Scientist: A methionine in a loop of tRNA-acetylating toxin 2, from Salmonella enteritidis, sits among several side chains of our nanobody.

The target sequence is MISTPEPLHAGHILTPFCCGVDSIDNWLKQRAMKNQTTGASRTFVCCGSDSNVLAYYSLASSAVTTNTSPGRFRRNMPDPIPVVVLGRLAVDKSLHGQGVARALVRDAGLRVIQVAETIGIRGMLVHALSDEAREFYQRVGFVPSPMDPMMLMVTLGDLVESV

The starting binder is EVQLVESGGGVVQPGGSLRLSCAASGFTLDDYSEHWVRQAPGKGPEWVSSIYDRDDTILYADSVKGRFTISRDNSKNTLYLQMNSLRPEDTALYYCARTEYTYDDDEPPRRYTFYSSQGTLVTVSS

Structure prediction before any mutation:
Amino acid sequence: MISTPEPLHAGHILTPFCCGVDSIDNWLKQRAMKNQTTGASRTFVCCGSDSNVLAYYSLASSAVTTNTSPGRFRRNMPDPIPVVVLGRLAVDKSLHGQGVARALVRDAGLRVIQVAETIGIRGMLVHALSDEAREFYQRVGFVPSPMDPMMLMVTLGDLVESV
Amino acid sequence: EVQLVESGGGVVQPGGSLRLSCAASGFTLDDYSEHWVRQAPGKGPEWVSSIYDRDDTILYADSVKGRFTISRDNSKNTLYLQMNSLRPEDTALYYCARTEYTYDDDEPPRRYTFYSSQGTLVTVSS
């Protein structure tokens, strides 16, 4: 029905994409190719039979920094901790309820495992902007951070075991 | 400099109450999201409660719902955790934290920064 995720390129048709959230639709249509060219993020898309994009996600390099107020018994981990952020993920309305979002997360995880074979990446991170999103990411294997449950993480080791 | 200094820990009997305070300096509490986290002896950190800067949404761990209340007083730049109906399993080092992430309009966050305090011990025992 739809393709496996592939890197966004100029031949993809973005105009009809509609996930139900205007800002997410508009980012794909107006910003994603610029970010692809500059390397700010890497967008991967699934297409129907006509090169119309029906689903996408984006990855970016990021880091987690942990700072403790002055004190002598607590030690920070080395900073920054390199991670890959799952930045945006969206599915066209026509494909809602079919497990596509879960498949996108799985594909992203496999790509991070592959990259981690080459560079020092400690895992994946996602920032959930709603309780609904947080619950979804928990179901697919992310674990809420102990400091902020809207920031969810999965270590490289856990990613490897989940595939 | 950014500091979070907590107080109010101590020893209390089961069923008792304590109020933890976390005074912030070097930043304004309502510009950020804040969290309470605890760590029981020999265990990893466990999230307790959060208050989020954007809409003041408040979340609680299931284990503390109905017993604990997070709040902040922006005039005193202080975060609070009111702990009622305390149980022995609430015994832990409690600390406060804030989250910061940086966002460009068009990009995923490039950095996630956690600031945390040192912690105050709460012991619930007969």
């Amino acid at each position: 029905m739809i393709s496996t995720p592939e890197p966004l390129h100029a031949g993809h048709i973005l105009t009809p994409f509609c996930c139900g959230v205007d800002s997410i639709d508009n980012w794909l249509k107006q910003r994603a190719m610029k970010n692809q060219t500059t390397g700010a993020s890497r967008t991967f898309v699934c297409c129907g039979s006509d090169s119309n994009v029906l689903a996408y996600y984006s990855l970016a390099s990021s880091a987690v920094t942990t700072n403790t107020s002055p004190g002598r018994f607590r030690r920070n981990m080395p900073d920054p901790i390199p991670v890959v952020v799952l930045g945006r993920l969206a599915v066209d309305k026509s494909l809602h309820g079919q497990g596509v979002a879960r498949a996108l997360v799985r594909d992203a995880g496999l790509r991070v495992i592959q990259v981690a074979e080459t560079i020092g990446i400690r895992g994946m991170l996602v920032h959930a902007l709603s309780d609904e999103a947080r619950e979804f990411y928990q179901r697919v294997g992310f674990v809420p951070s102990p400091m902020d449950p809207m920031m969810l993480m999965v270590t490289l080791g856990d990613l490897v075991e989940s595939v | 400099e950014v500091q979070l200094v907590e107080s109010g820990g101590g020893v209390v009997q089961p069923g008792g109450s304590l109020r933890l305070s976390c005074a912030a300096s070097g930043f304004t509490l309502d510009d950020y999201s804040e969290h309470w986290v605890r760590q029981a002896p020999g265990k990893g950190p466990e999230w307790v409660s959060s208050i989020y800067d954007r809409d003041d949404t408040i979340l609680y761990a299931d284990s503390v719902k109905g017993r604990f209340t997070i709040s902040r007083d922006n005039s005193k730049n202080t975060l609070y955790l009111q702990m009622n109906s305390l149980r022995p399993e609430d015994t832990a080092l409690y600390y406060c934290a804030r989250t910061e992430y940086t966002y460009d309009d068009d990009e995923p966050p490039r950095r996630y920064t956690f600031y945390s305090s040192q912690g105050t011990l709460v012991t619930v025992s007969s």

Colleague: That is target Met147, numbering each chain sequentially rather than by an antibody scheme. Nearby, the binder's long CDR3 loop pairs with the target strand from Ser62 to Asn67. All structures and effects on binding here come from a model's predictions, not from measurement.

Scientist: Is P109H likely to gain or lose affinity?

Colleague: Neither; predicted affinity holds. Binder Pro109 hydrogen-bonds through its backbone to target Ser62, while histidine bonds to Ser61 instead, apparently an even trade. The starting binder remains the working design.

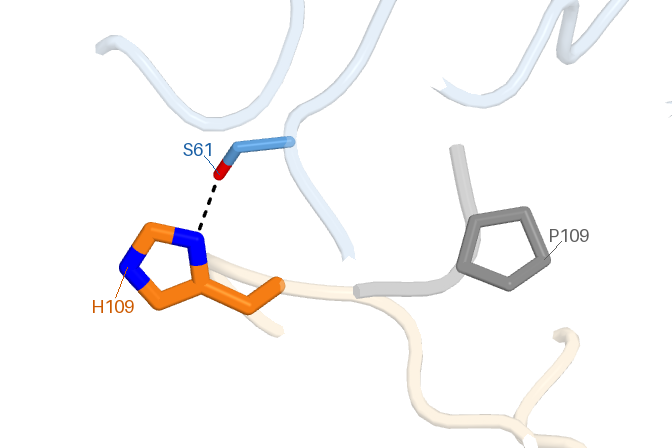
P109H beside target Ser61, with the old side chain gray, the new one orange and the target blue. Only one of the repeated predictions is pictured each time, with dashes for its possible hydrogen bonds; only those that persist from model to model count as bonds in the text.

Scientist: Is the T113Q variant worse at binding?

Colleague: No, it is predicted to be equivalent. Binder Thr113 rests against target Thr65, whereas glutamine only grazes Thr65, Asn67 and Met77. That packing seems dispensable, but the working design keeps threonine.

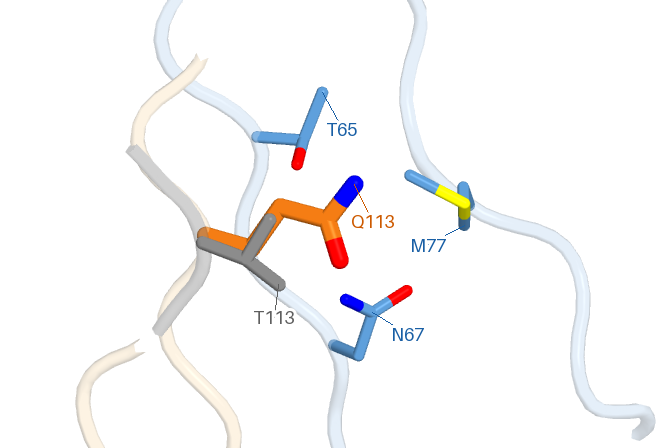
T113Q with target Thr65, Asn67 and Met77.

Scientist: Consider H35N. Does it raise, lower or preserve binding?

Colleague: It preserves predicted binding and is not adopted. Like binder His35, asparagine touches target Met147 and hydrogen-bonds to its backbone, which may matter more than the lost contact with Asp148.

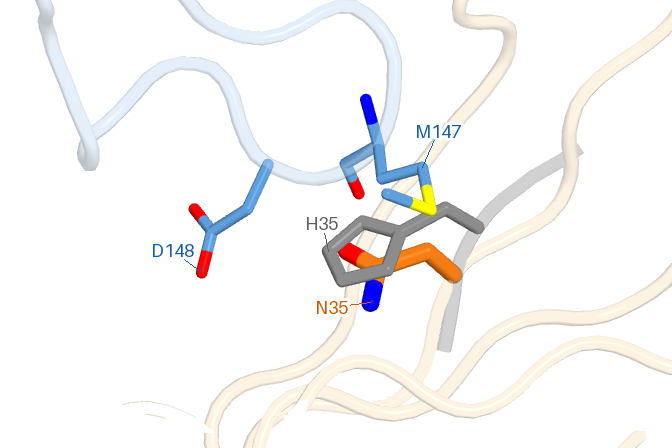
H35N with target Met147 and Asp148.

Scientist: If the binder carried Y52R, P109V and R110H, would binding get stronger?

Colleague: No, it is expected to weaken. Binder position 52 trades a hydrogen bond with target Asp148 for a salt bridge with Asp131. Binder Val109 loses the bond to target Ser62, and binder His110 the backbone pairing with target Ala63. Looser strand pairing may contribute, though no substitution is isolated.

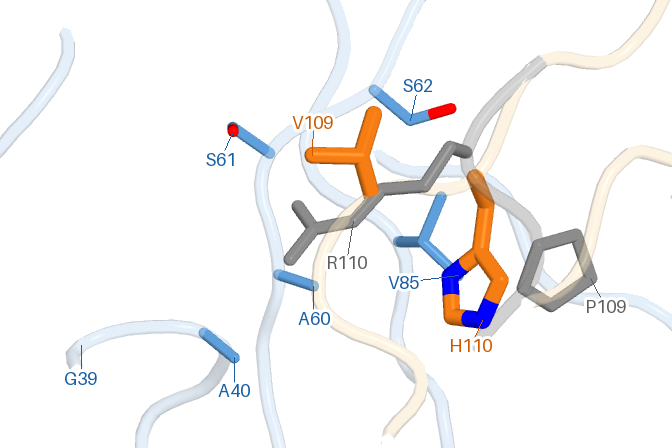
R110H and P109V with target Ala60, Ser61, Ser62 and Val85.

Scientist: Would R110Y bind better or worse than the working design?

Colleague: About the same in the model, so arginine stays. Both residues bond to target Ser62 and Ala63 through their backbone, which probably explains the tolerance.

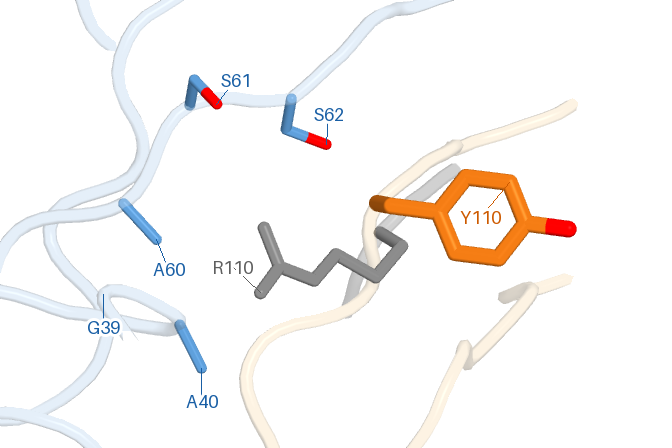
R110Y with target Gly39, Ala40 and Ala60 to Ser62.

Scientist: Is E34D harmful or helpful?

Colleague: Helpful, by prediction, and it enters the working design. Neither acid makes lasting contact with the target, so there is no direct explanation. Elsewhere, binder Leu59 meets target Met150, and the side chain of binder Asp106 hydrogen-bonds to target Trp27 and Asn35, while some packing on target Pro146 disappears.

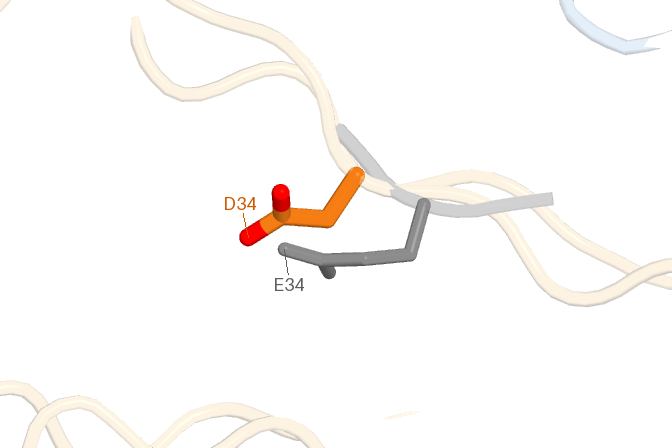
E34D, with no target residue near enough to draw.

Scientist: Is Y112V likely to gain or lose affinity?

Colleague: It is predicted to lose affinity. Valine keeps the backbone pairing with target Ala63 and Thr65 and still touches Leu125 and Met151, but no longer reaches Val85. It may be too small for this hydrophobic patch.

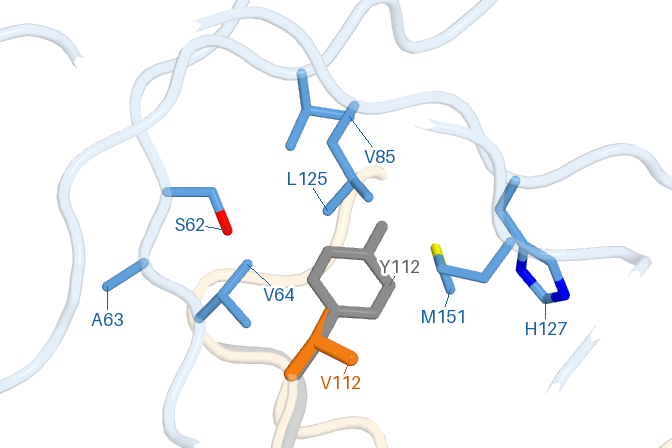
Y112V with target Ala63, Val85, Leu125 and Met151.

Scientist: Is a variant with D105Y, E107Y and P109F worse at binding?

Colleague: Yes, it is modelled as worse. Binder Tyr105 gains contact with target Trp27 and Arg31, and binder Phe109 with target His127. However, binder position 107 gives up its salt bridge to target Arg88 and merely brushes Asn35 and Ala40, while binder Asp106 loses hydrogen bonds. The polar losses may outweigh the packing, but the blame cannot be divided.

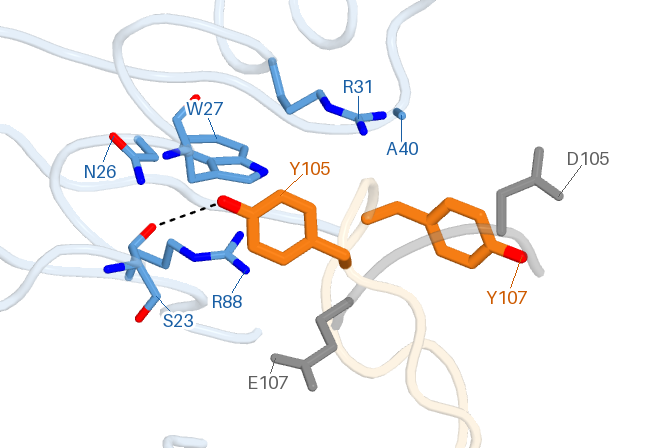
D105Y and E107Y with target Trp27, Arg31, Ala40 and Arg88.

Scientist: Take D106F. Does it raise, lower or preserve binding?

Colleague: It preserves computed binding. Binder Asp106 hydrogen-bonds to target Trp27 and Asn35 and forms a salt bridge with Arg31; phenylalanine simply leans on Ala40. Those polar bonds seem replaceable, perhaps because water competes for them. The working design is unchanged.

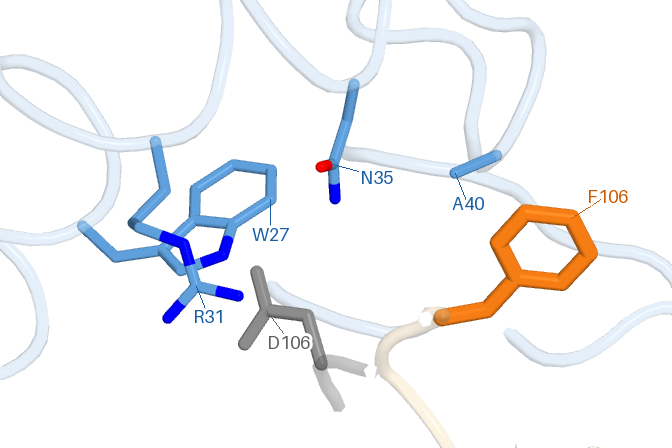
D106F with target Trp27, Arg31, Asn35 and Ala40.

Scientist: With Y52R, P109F and Y112I, would binding get stronger?

Colleague: No, it is expected to stay about the same, and none is kept. Binder Phe109 adds packing against target Val85, His127 and Met151, while binder Ile112 exchanges target Val85 for Val64. Binder Arg52 loses tyrosine's contacts with target Asp148 and Met150, so gains and losses may cancel.

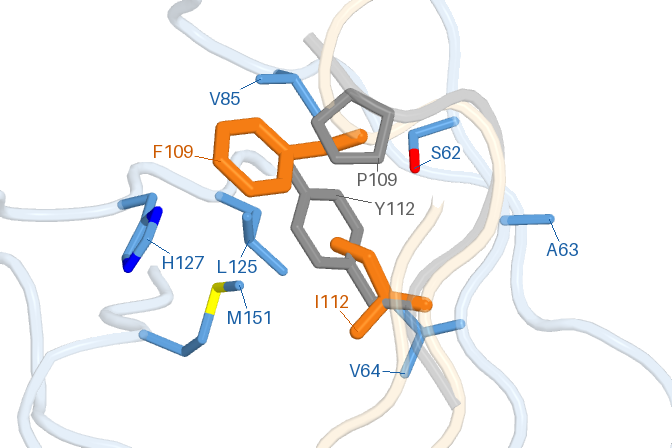
Y112I and P109F with target Val64, Val85, His127 and Met151.

Scientist: Would T57K, P109F and Y112I together bind better or worse?

Colleague: Better, the model predicts, and all three join the working design. Binder Lys57 reaches target Met150, where threonine has no stable contact. Binder Phe109 lies against target His127 and Met151, and binder Ile112 against target Val64 and Leu125. The difference from the previous trial could come from keeping binder Tyr52, adding Lys57, or both.

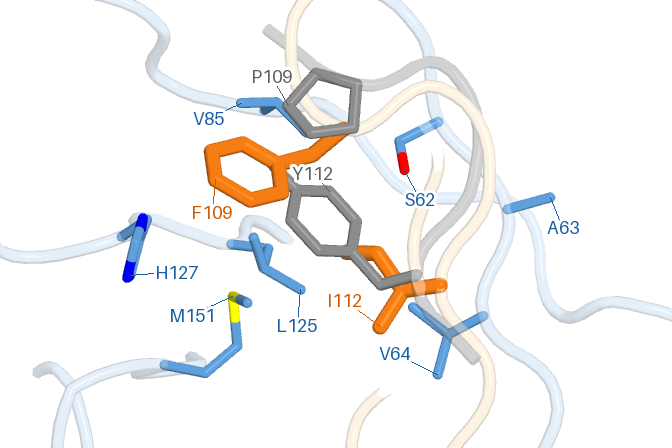
Y112I and P109F with target Val64, Leu125, His127 and Met151.

Scientist: Is E107Y on its own harmful or helpful?

Colleague: Helpful to predicted binding, and it is carried forward. By now binder Glu107 has lost its salt bridge and only touches target Ala40. Tyrosine keeps that contact, extends to Ala60 and Ser61, and hydrogen-bonds to both the backbone and side chain of Ser61. A ring with a polar tip seems to suit these small residues. It sits differently in the earlier combination with D105Y, so its neighbours probably matter.

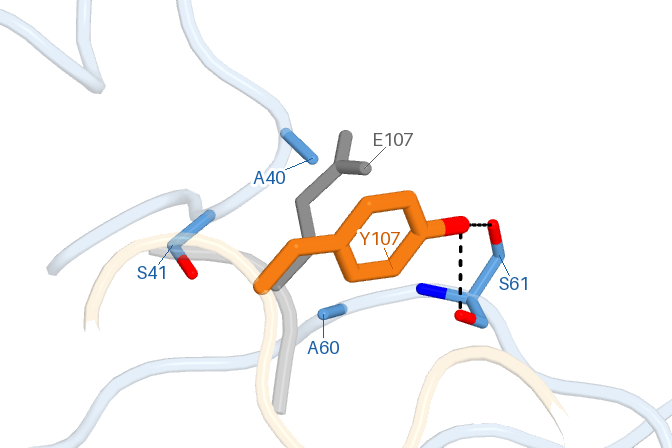
E107Y with target Ala40, Ser41, Ala60 and Ser61.

Scientist: Is a variant with L59H, T99K and R110W likely to gain or lose affinity?

Colleague: It is predicted to lose a great deal. Binder Lys99 replaces threonine's hydrogen bond to target Asp148 with a salt bridge and reaches His127, but burying a long, charged side chain may be costly. Binder His59 also loosens against target Met150, and binder Trp110 loses backbone pairing with target Ala63. Any of these could contribute.

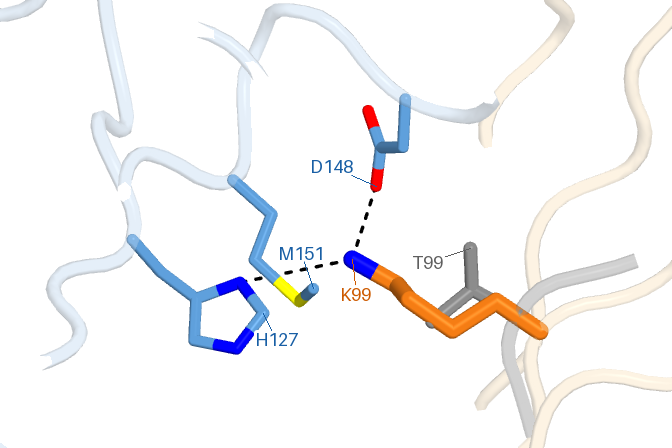
T99K with target His127, Asp148 and Met151.

Scientist: Is the Y107D variant worse than the working design?

Colleague: Yes, its predicted binding is far worse. Aspartate scarcely reaches target Ala40 and loses the contacts with Ala60 and Ser61, while binder Asp105 loses its salt bridge to target Arg88. This single substitution suggests that tyrosine anchors this part of the loop.

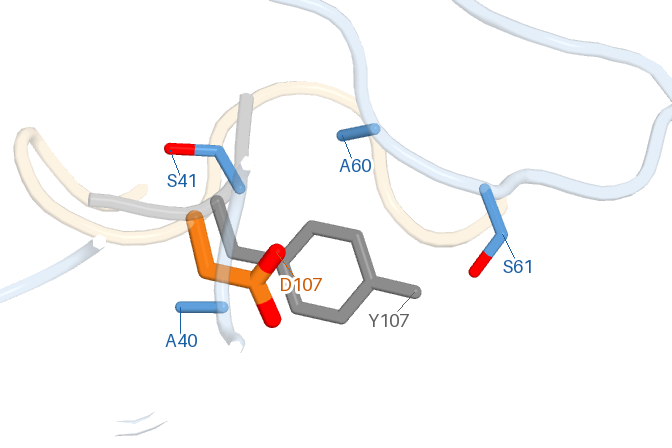
Y107D with target Ala40, Ser41, Ala60 and Ser61.

Scientist: Consider Y52R, Y107D and F109N. Do they raise, lower or preserve binding?

Colleague: They lower modelled binding sharply. Binder Arg52 leaves target Asp148 and Met150 for the backbone of Leu129. Binder Asp107 again skims target Ala40, and binder Asn109 loses hold of target Ser62, His127 and Met151. Y107D alone gives a large loss, so the others' share is unclear.

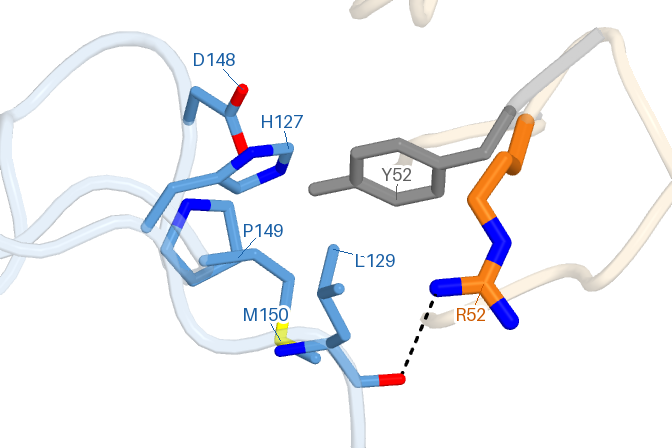
Y52R with target Leu129, Asp148 and Met150.

Scientist: If the binder carried Y52R, Y107K and F109E, would binding get stronger?

Colleague: No, it is expected to weaken greatly. Binder Arg52 and Lys107 only graze target Leu129 and Ala40, respectively, and binder Glu109 finds no lasting partner. Charged side chains apparently cannot replace the packing of these aromatic rings.

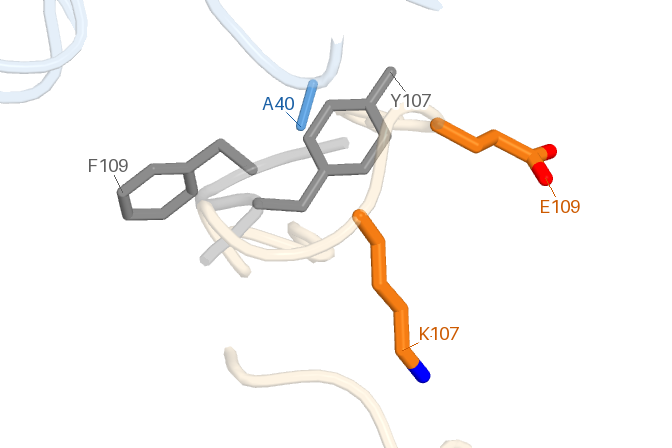
Y107K and F109E with target Ala40.

Scientist: Which design comes out best overall?

Colleague: The one carrying E34D, T57K, E107Y, P109F and Y112I. It is predicted to bind far better than the start, with a confidently modelled interface.

Its sequence is EVQLVESGGGVVQPGGSLRLSCAASGFTLDDYSDHWVRQAPGKGPEWVSSIYDRDDKILYADSVKGRFTISRDNSKNTLYLQMNSLRPEDTALYYCARTEYTYDDDYPFRRITFYSSQGTLVTVSS

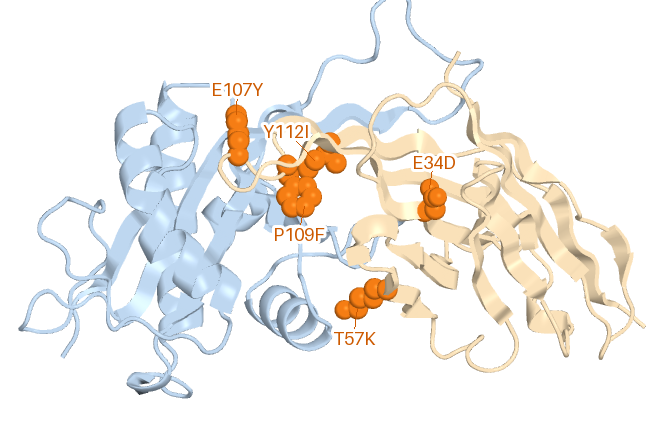
The whole final complex, with the target pale blue, the binder pale orange and the substituted side chains as orange spheres.

Scientist: What does this target want from a binder?

Colleague: The predictions favor backbone pairing between binder positions 110, 112, 114 and 116 and the target strand from Ala63 to Asn67. The clearest side-chain preference is binder Tyr107, covering target Ala40, Ala60 and Ser61. Hydrophobic binder Phe109 and Ile112, favored as a set with Lys57, join Phe114 over target Val64, Leu125, His127 and Met151. At the target's Met147 loop, binder position 35 accepts histidine or asparagine, while binder Tyr52 and Thr99 offer hydroxyls to target Asp148. Binder Asp34 seems to help indirectly.

The predictions argue against aspartate at binder position 107, valine at 112, and combinations that disturb the strand pairing. Charges at 52, 99 and 109, or lysine at 107, also look unpromising, though that evidence comes only from combined substitutions.